# Editing a minibinder against a DUF433 domain-containing protein

The target is a DUF433 domain-containing protein from Ktedonobacterales.

Target sequence: MNNALDPNLAPGPNNTASDMRVQSGFPIWSLIADWIAHHYQDEAVIADYALNLQEWEAAKTFYQKHQAMIDARIILNQEPVGELVDGLNTPEEFFAWSLKQSA

Starting binder: SIIVEYLKRALEYIREHPESKGGKRLKRLIELFFQAENHEDAEFVAVNIVYVLALATGESAEDAGEIAFEFKKKYEKELEEEEEEEEEEEQ

Backbone model:
């Protein structure tokens, strides 16, 4: 099964891999950050976000394949870029915006 | 290569400012760059190393973003050139 067709995942509004989400709309990096904060307790994350098990397993599978990217995205959220331009708060939003300005 | 040039600059910044927020972030991002299991993930991390380094050395956020975007273009071009050379060698 290729990753583009996983029914439990959906691209975020910026259509970047680092903004990949579960079908409930939560970004995978946010779920993984919560998981790490709960010392890798699955039930805590499922309860915090009211996830179904299939969504959560898909998020963990995605993280397993993209650990460095997701970990970097979590680090960048701890020091957000939200004061760069009004309404921009994430690296995905910033890079998408900057591409439009360069064009 | 363009990434090697930026890694050298980032490591120099870390050596000079080991307790700074920028230095700590760069150190972790560099570790993640070498941990990445595919080119797309490595590129994401590398672009953010360049962005964070530009901010740490005093660039405005807008200029840091432009520097990171130009790095991304050069990095992708270098990868394309490496792929073309491999194809020519296989002939």
């Amino acid at each position: 099964m290729n990753n583009a067709l996983d029914p439990n995942l959906a691209p975020g509004p910026n259509n970047t891999a680092s903004d990949m989400r579960v079908q409930s709309g939560f970004p995978i990096w946010s779920l993984i950050a919560d998981w790490i904060a709960h010392h890798y307790q699955d039930e805590a994350v499922i309860a915090d976000y009211a996830l179904n098990l299939q969504e959560w397993e898909a998020a963990k599978t995605f993280y397993q394949k993209h650990q460095a990217m997701i970990d970097a995205r979590i680090i960048l959220n701890q020091e957000p870029v939200g004061e760069l331009v009004d309404g921009l708060n994430t690296p995905e939003e910033f890079f998408a915006w900057s591409l439009k300005q360069s064009a | 290569s363009i990434i090697v040039e930026y890694l050298k600059r980032a490591l120099e910044y870390i050596r000079e400012h080991p307790e700074s927020k920028g230095g700590k972030r760069l150190k972790r991002l560099i570790e993640l760059f070498f941990q990445a299991e595919n080119h797309e993930d490595a590129e994401f991390v590398a672009v953010n190393i360049v962005y964070v380094l530009a901010l740490a050395t005093g660039e405005s956020a807008e200029d840091a973003g432009e520097i990171a975007f130009e790095f991304k273009k050069k990095y992708e071009k270098e990868l394309e050139e490496e792929e073309e050379e491999e194809e020519e060698e296989e002939q």

Every structure here is computed, and every effect comes from comparing predicted interfaces rather than from measurement.

## Trial 1: R15K + E37K

The binder's Arg15, in helix 1, has no stable target contact, while its loop residue Glu37 grazes target Gln64 and Lys65. The predicted consequence of the pair is a gain in binding, and this variant becomes the parent, the design on which further edits are made.

Lys15 stays uninvolved, but Lys37 hydrogen-bonds to the backbone of target Gln64. The pose shifts, bringing binder Arg25 and Leu55 against target Val81 and parting binder Tyr51 from target Phe94. The new bond plausibly helps, although neither edit is tested alone.

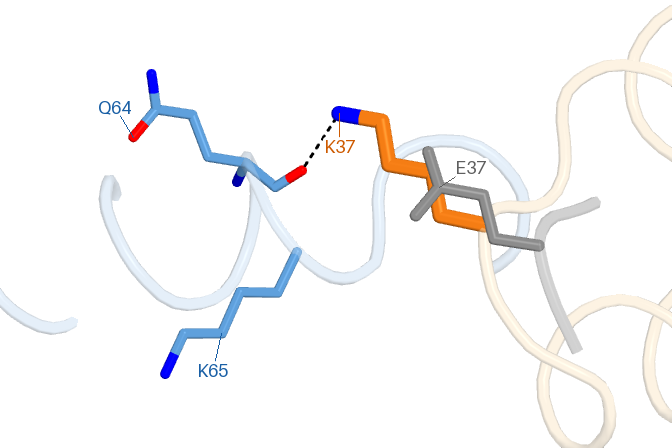
E37K beside target Gln64 and Lys65, with the old side chain gray, the new one orange and target residues blue. In every panel, a dashed line is a polar contact in that particular model; the text follows the consensus of the predictions, so the two can differ.

## Trial 2: D41L

Asp41, in binder helix 3, hydrogen-bonds to target His66 and rests against His66 and Met69. With leucine there, the binder is predicted to fall far below the parent, which is kept.

No reliable pose emerges. Leucine is similar in size to aspartate but cannot accept a hydrogen bond, suggesting that the polar link to His66 anchors the complex.

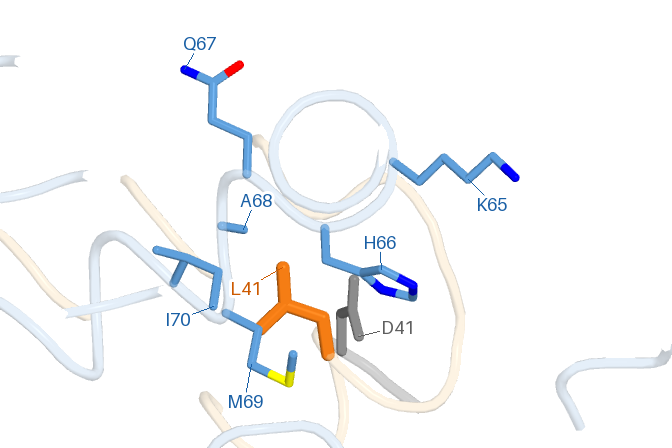
D41L overlaid on the parent's pose, near target His66 and Met69.

## Trial 3: D41I + N48L + G65K

Besides Asp41, the partner of target His66, this trial replaces binder Asn48, which lies against target Leu76, and Gly65 in helix 4, which brushes target Phe94. The set is a large predicted downgrade and is dropped.

The binder cannot be placed with confidence. Losing Asp41 could be explanation enough, so the other edits cannot be judged.

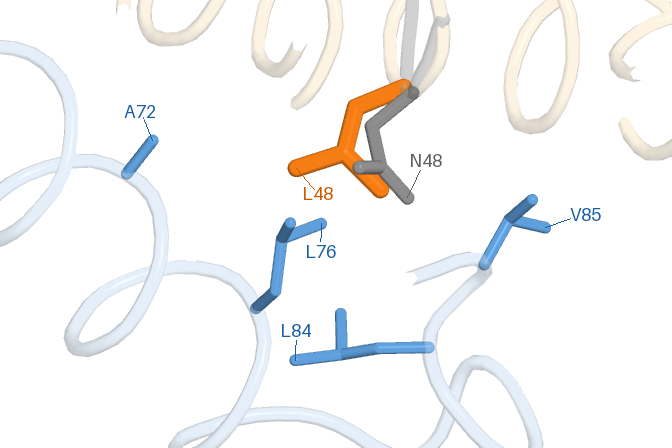
N48L overlaid on the parent's pose, among target Ala72, Leu76, Leu84 and Val85.

## Trial 4: K72Y

Lys72, in binder helix 4, makes no lasting target contact. The variant should bind about as well as the parent, by prediction, and lysine stays.

Tyr72 finds no partner either. Elsewhere, binder Arg28 gains a salt bridge to target Asp71 while binder Arg25 leaves target Val81, with no evident net benefit.

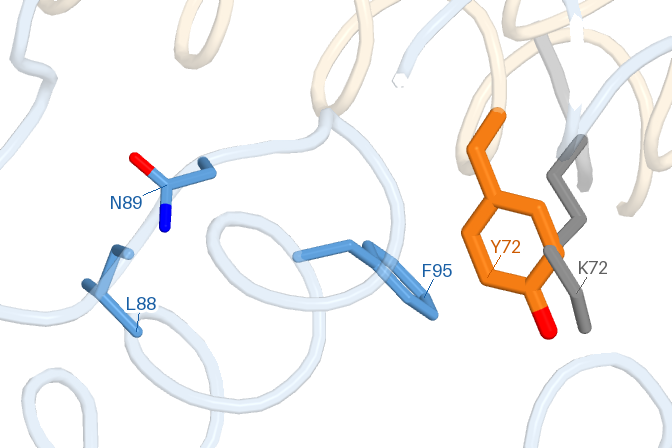
K72Y near target Leu88, Asn89 and Phe95.

## Trial 5: R25I

Arg25, in binder helix 2, lies against target Glu79 and Val81 and forms a salt bridge with Glu79. Compared with the parent, the variant shows a gain in predicted affinity and takes its place.

Ile25 still packs against Glu79, and binder Leu55 moves from target Val81 to Leu84. Exposed salt bridges often contribute little because water competes for both charges, so a less flexible, nonpolar side chain may serve better here.

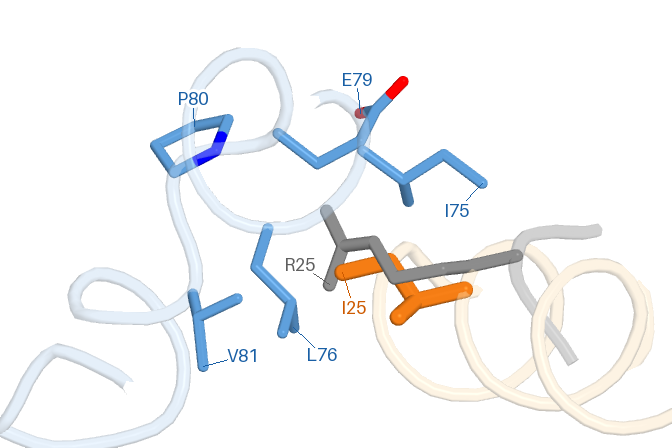
R25I with target Ile75, Leu76, Glu79, Pro80 and Val81.

## Trial 6: L29M + D41K + F69N

Binder Leu29, in helix 2, sits against target Ala72, Asp41 bonds to target His66, and Phe69, in helix 4, skims target Ser98 and Ser102. These edits are expected to make the binder far weaker, and the parent stands.

The modelled placement is unreliable. Lysine reverses the charge at position 41 and cannot accept aspartate's hydrogen bond, a likely cause, though the other edits may contribute.

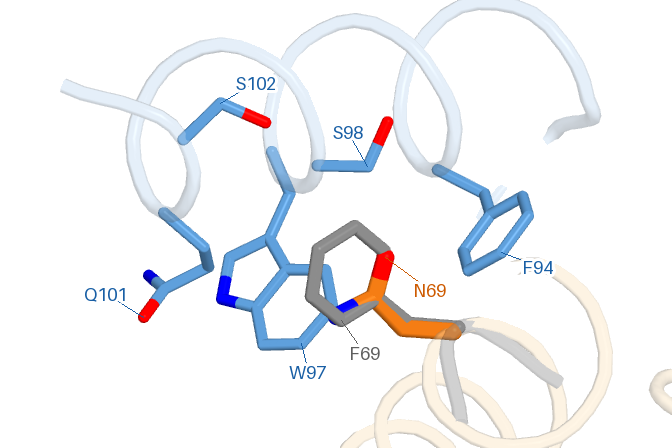
F69N overlaid on the parent's pose, near target Phe94, Ser98 and Ser102.

## Trial 7: N38H

The binder's loop residue Asn38 lightly touches target Lys65 and His66. The predicted consequence of histidine is a loss of binding, so asparagine remains.

Yet His38 hydrogen-bonds to the backbone of target Lys65, and binder Leu55 regains target Val81. These contacts do not explain the loss: an added hydrogen bond does not guarantee a better interface.

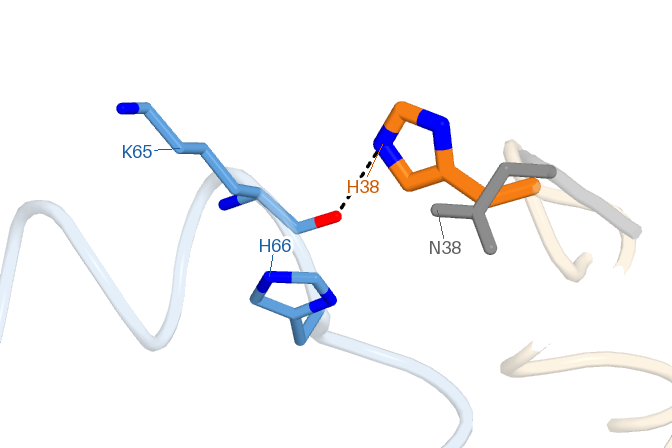
N38H beside target Lys65 and His66.

## Trial 8: K21R + I25V + L29Q

Along binder helix 2, Lys21, Ile25 and Leu29 rest on target Pro80, Glu79 and Ala72, respectively. With all three replaced, the binder is predicted to underperform the parent badly, and the edits are discarded.

No dependable pose is found. Valine shortens a packing side chain and glutamine puts a polar amide against alanine. Either could hurt, but their effects cannot be separated from that of Arg21.

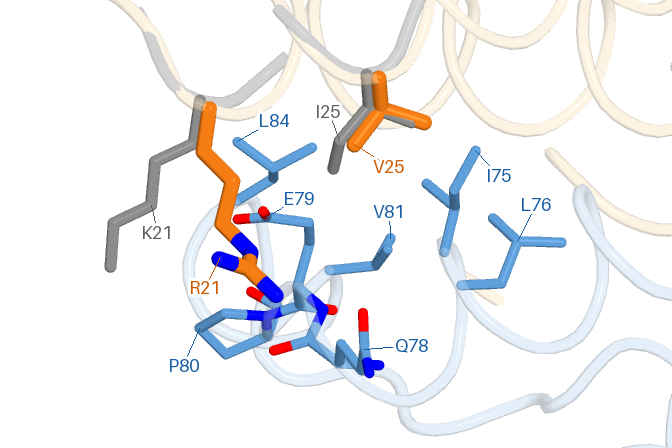
K21R + I25V overlaid on the parent's pose, near target Ile75, Glu79, Pro80 and Val81.

## Trial 9: E66L

Glu66, in binder helix 4, has no consistent target partner. Leucine is a neutral edit for predicted binding, and the parent is unchanged.

Leu66 reaches target Phe94, a suitable nonpolar neighbor, but binder Leu55 loses target Leu84. The changes may offset each other.

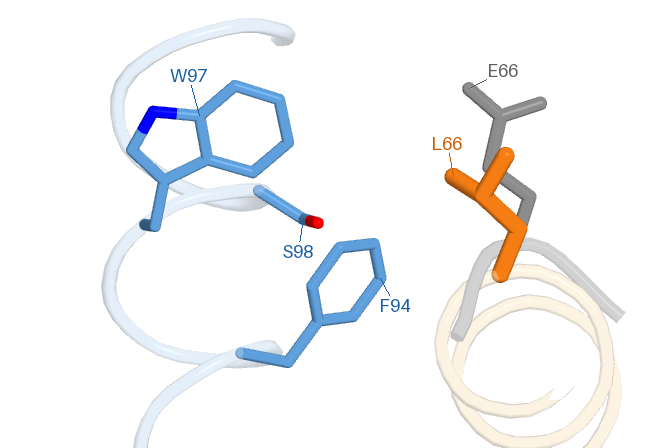
E66L near target Phe94, Trp97 and Ser98.

## Trial 10: E62Y

Glu62, also in binder helix 4, holds no steady contact with the target. The variant is expected to bind about as tightly as the parent and is not adopted.

Tyr62 likewise engages nothing, and binder Val47 loses target Phe95. A large ring apparently offers little without a surface to cover.

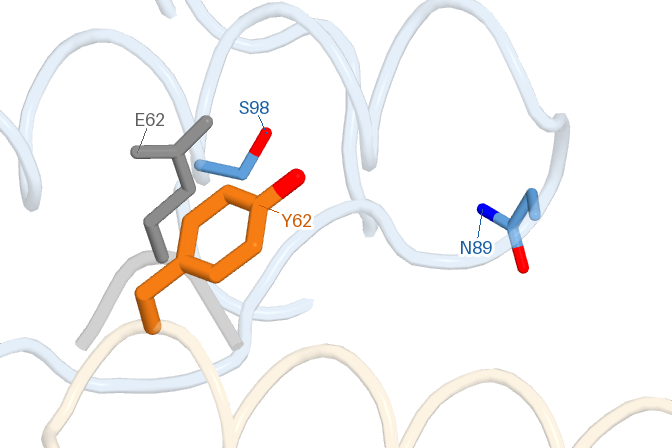
E62Y with target Asn89 and Ser98.

## Trial 11: R28S + N38Y + A68Y

Binder Arg28, in helix 2, leans on target Ile75, Asn38 grazes target Lys65 and His66, and Ala68, in helix 4, has no stable partner. The variant shows a large loss of predicted affinity, so the parent is retained.

Ser28 scarcely reaches Ile75, Tyr38 lies against Lys65 and His66, and Tyr68 meets target Phe94. The pose shifts, and binder Val45, Val47 and Leu55 lose target Ala68, Phe95 and Leu84, respectively. The added bulk may displace existing packing, but no single edit can be blamed.

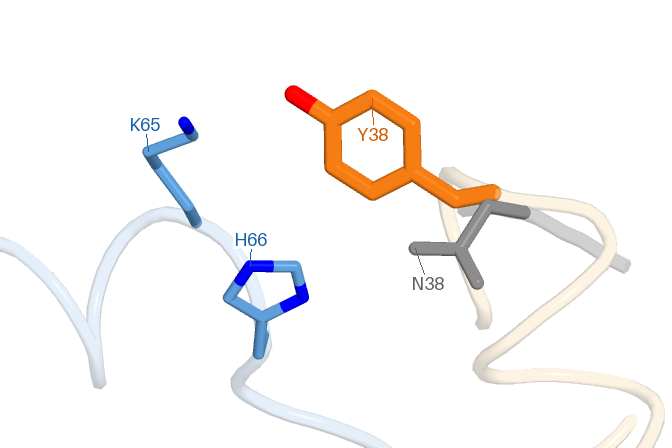
N38Y beside target Lys65 and His66.

## Trial 12: I25Y + F44N + F69M

Binder Ile25 contacts target Glu79, Phe44 in helix 3 covers target Ser18, Met69 and Ala72, and Phe69 brushes target Ser98 and Ser102. Together, the edits are predicted to weaken binding greatly and are not kept.

In a shifted pose, Tyr25 spans target Ile75, Glu79 and Leu84, and the binder's Met69 meets target Gln101. Asn44 retains only target Met69, while binder Val47, Asn48 and Leu55 lose contacts. Trading the broad Phe44 ring for a small amide is a plausible cause, though untested alone.

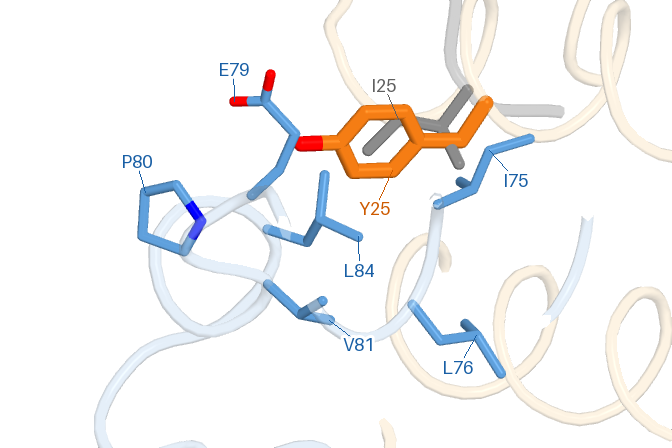
I25Y among target Ile75, Glu79, Val81 and Leu84.

## Trial 13: I25M

Binder Ile25 rests against target Glu79. Methionine makes no appreciable difference to predicted binding, and isoleucine stays.

Met25 additionally reaches target Ile75 and Leu76, and binder Leu55 picks up target Val81. Its greater flexibility may cancel the benefit of broader packing.

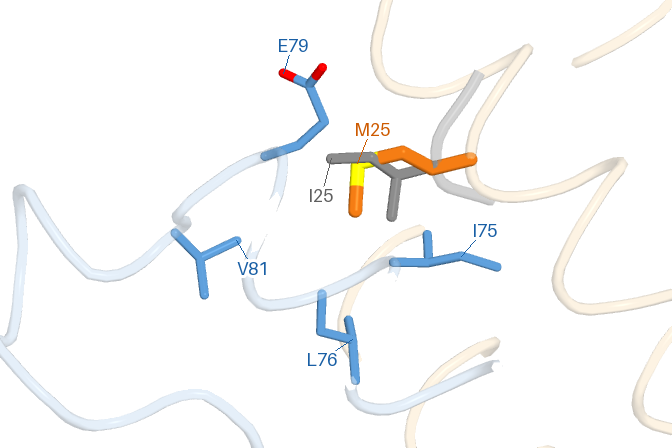
I25M with target Ile75, Leu76, Glu79 and Val81.

## Trial 14: A36L + E62A + F69W

The binder's loop residue Ala36 just reaches target Ala68, Glu62 has no regular partner, and Phe69 skims target Ser98 and Ser102. With these edits, the binder is expected to trail the parent by a wide margin, and they are set aside.

The prediction gives no trustworthy pose. Leu36 or Trp69 might crowd the interface, but the cause remains unresolved.

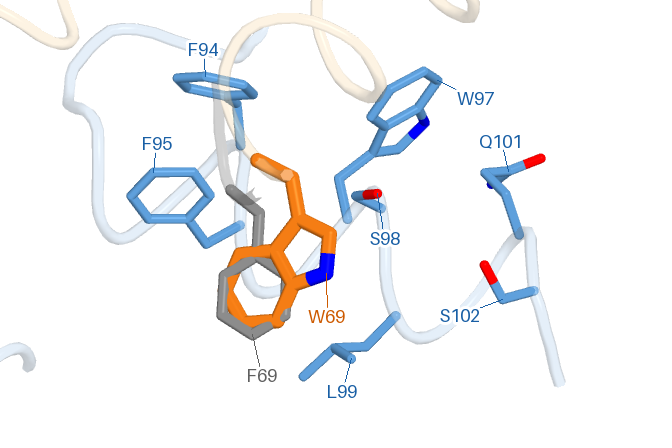
F69W overlaid on the parent's pose, near target Phe94, Trp97, Ser98 and Ser102.

## Trial 15: E66F

Binder Glu66 still lacks a steady target contact. Phenylalanine is neutral for predicted affinity, leaving the parent in place.

Phe66 settles against target Ser98, while binder Leu55 loses target Leu84. As with leucine, one contact seems to be traded for another.

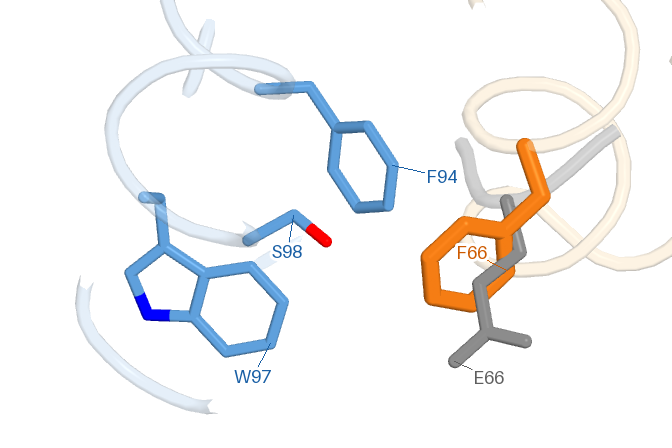
E66F near target Phe94, Trp97 and Ser98.

## Trial 16: G22Y + V47T + E66L

Binder Gly22, in helix 2, and Glu66 have no stable target partners, while Val47, in helix 3, lies against target Phe95. The variant is predicted to bind more tightly than the parent, and all three edits are carried forward.

Tyr22 grazes target Val81, Thr47 packs against target Val85, and Leu66 meets target Phe94. As the pose shifts, binder Phe44 gains target Leu84 and Asp86, and binder Asn48 hydrogen-bonds to the backbone of target Val85. Binder Val45, Asn48 and Leu55 give up target Ala68, Pro91 and Leu84, respectively.

Closer engagement of the target loop around Val85 may explain the gain. E66L was neutral alone, so the benefit probably requires at least one of the other edits.

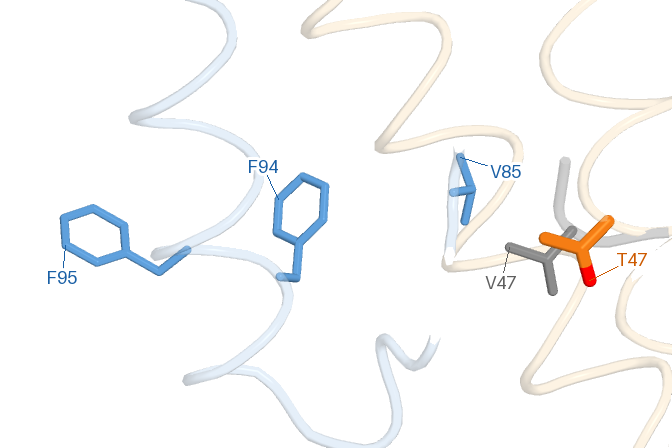
V47T with target Val85, Phe94 and Phe95.

## The final design

The best design carries R15K + G22Y + R25I + E37K + V47T + E66L. Its modelled interface is confident, and its predicted binding is far better than that of the starting binder.

Final sequence: SIIVEYLKRALEYIKEHPESKYGKILKRLIELFFQAKNHEDAEFVATNIVYVLALATGESAEDAGLIAFEFKKKYEKELEEEEEEEEEEEQ

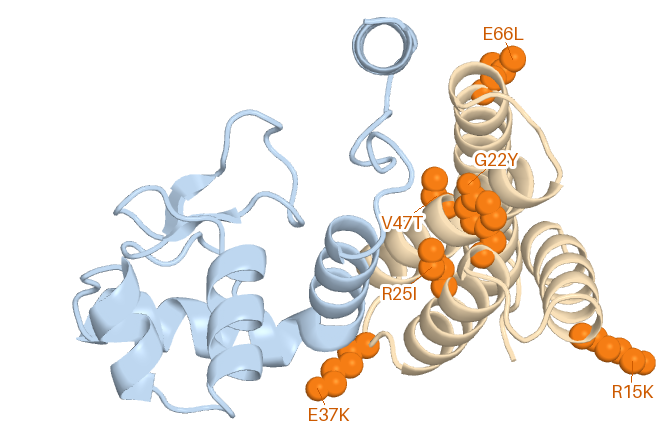
The final complex, with the target pale blue, the binder pale orange and side chains that differ from the start as orange spheres.

## What the target wants

The predictions most clearly favor aspartate at binder position 41, hydrogen-bonded to target His66. Nearby, they favor Lys37 reaching the backbone of target Gln64, although that edit was never isolated.

They also favor packing along the target helix that carries Ala68, Ala72 and Ile75, supplied by binder Leu32, Leu29, Arg28 and the aromatic Phe44. At binder position 25, beside target Glu79, isoleucine is preferred to arginine, and methionine does about as well.

The target's long loop is met by side chains that can both pack and hydrogen-bond. Binder Asn48 bonds to the backbone of target Val85, Tyr51 to that of Val81 and Glu83, and Lys72 to that of Gly87 and also to Asn89. Binder Thr47 and Leu55 cover target Val85 and Val81, while Leu66 and Phe69 cover target Phe94. These roles come from the final model and are less firmly established.

The predictions argue against replacing binder Asp41 or putting histidine at position 38 and, more tentatively, against shrinking Phe44 or Arg28. They give no reward for simply adding a large side chain at binder position 62, 66 or 72.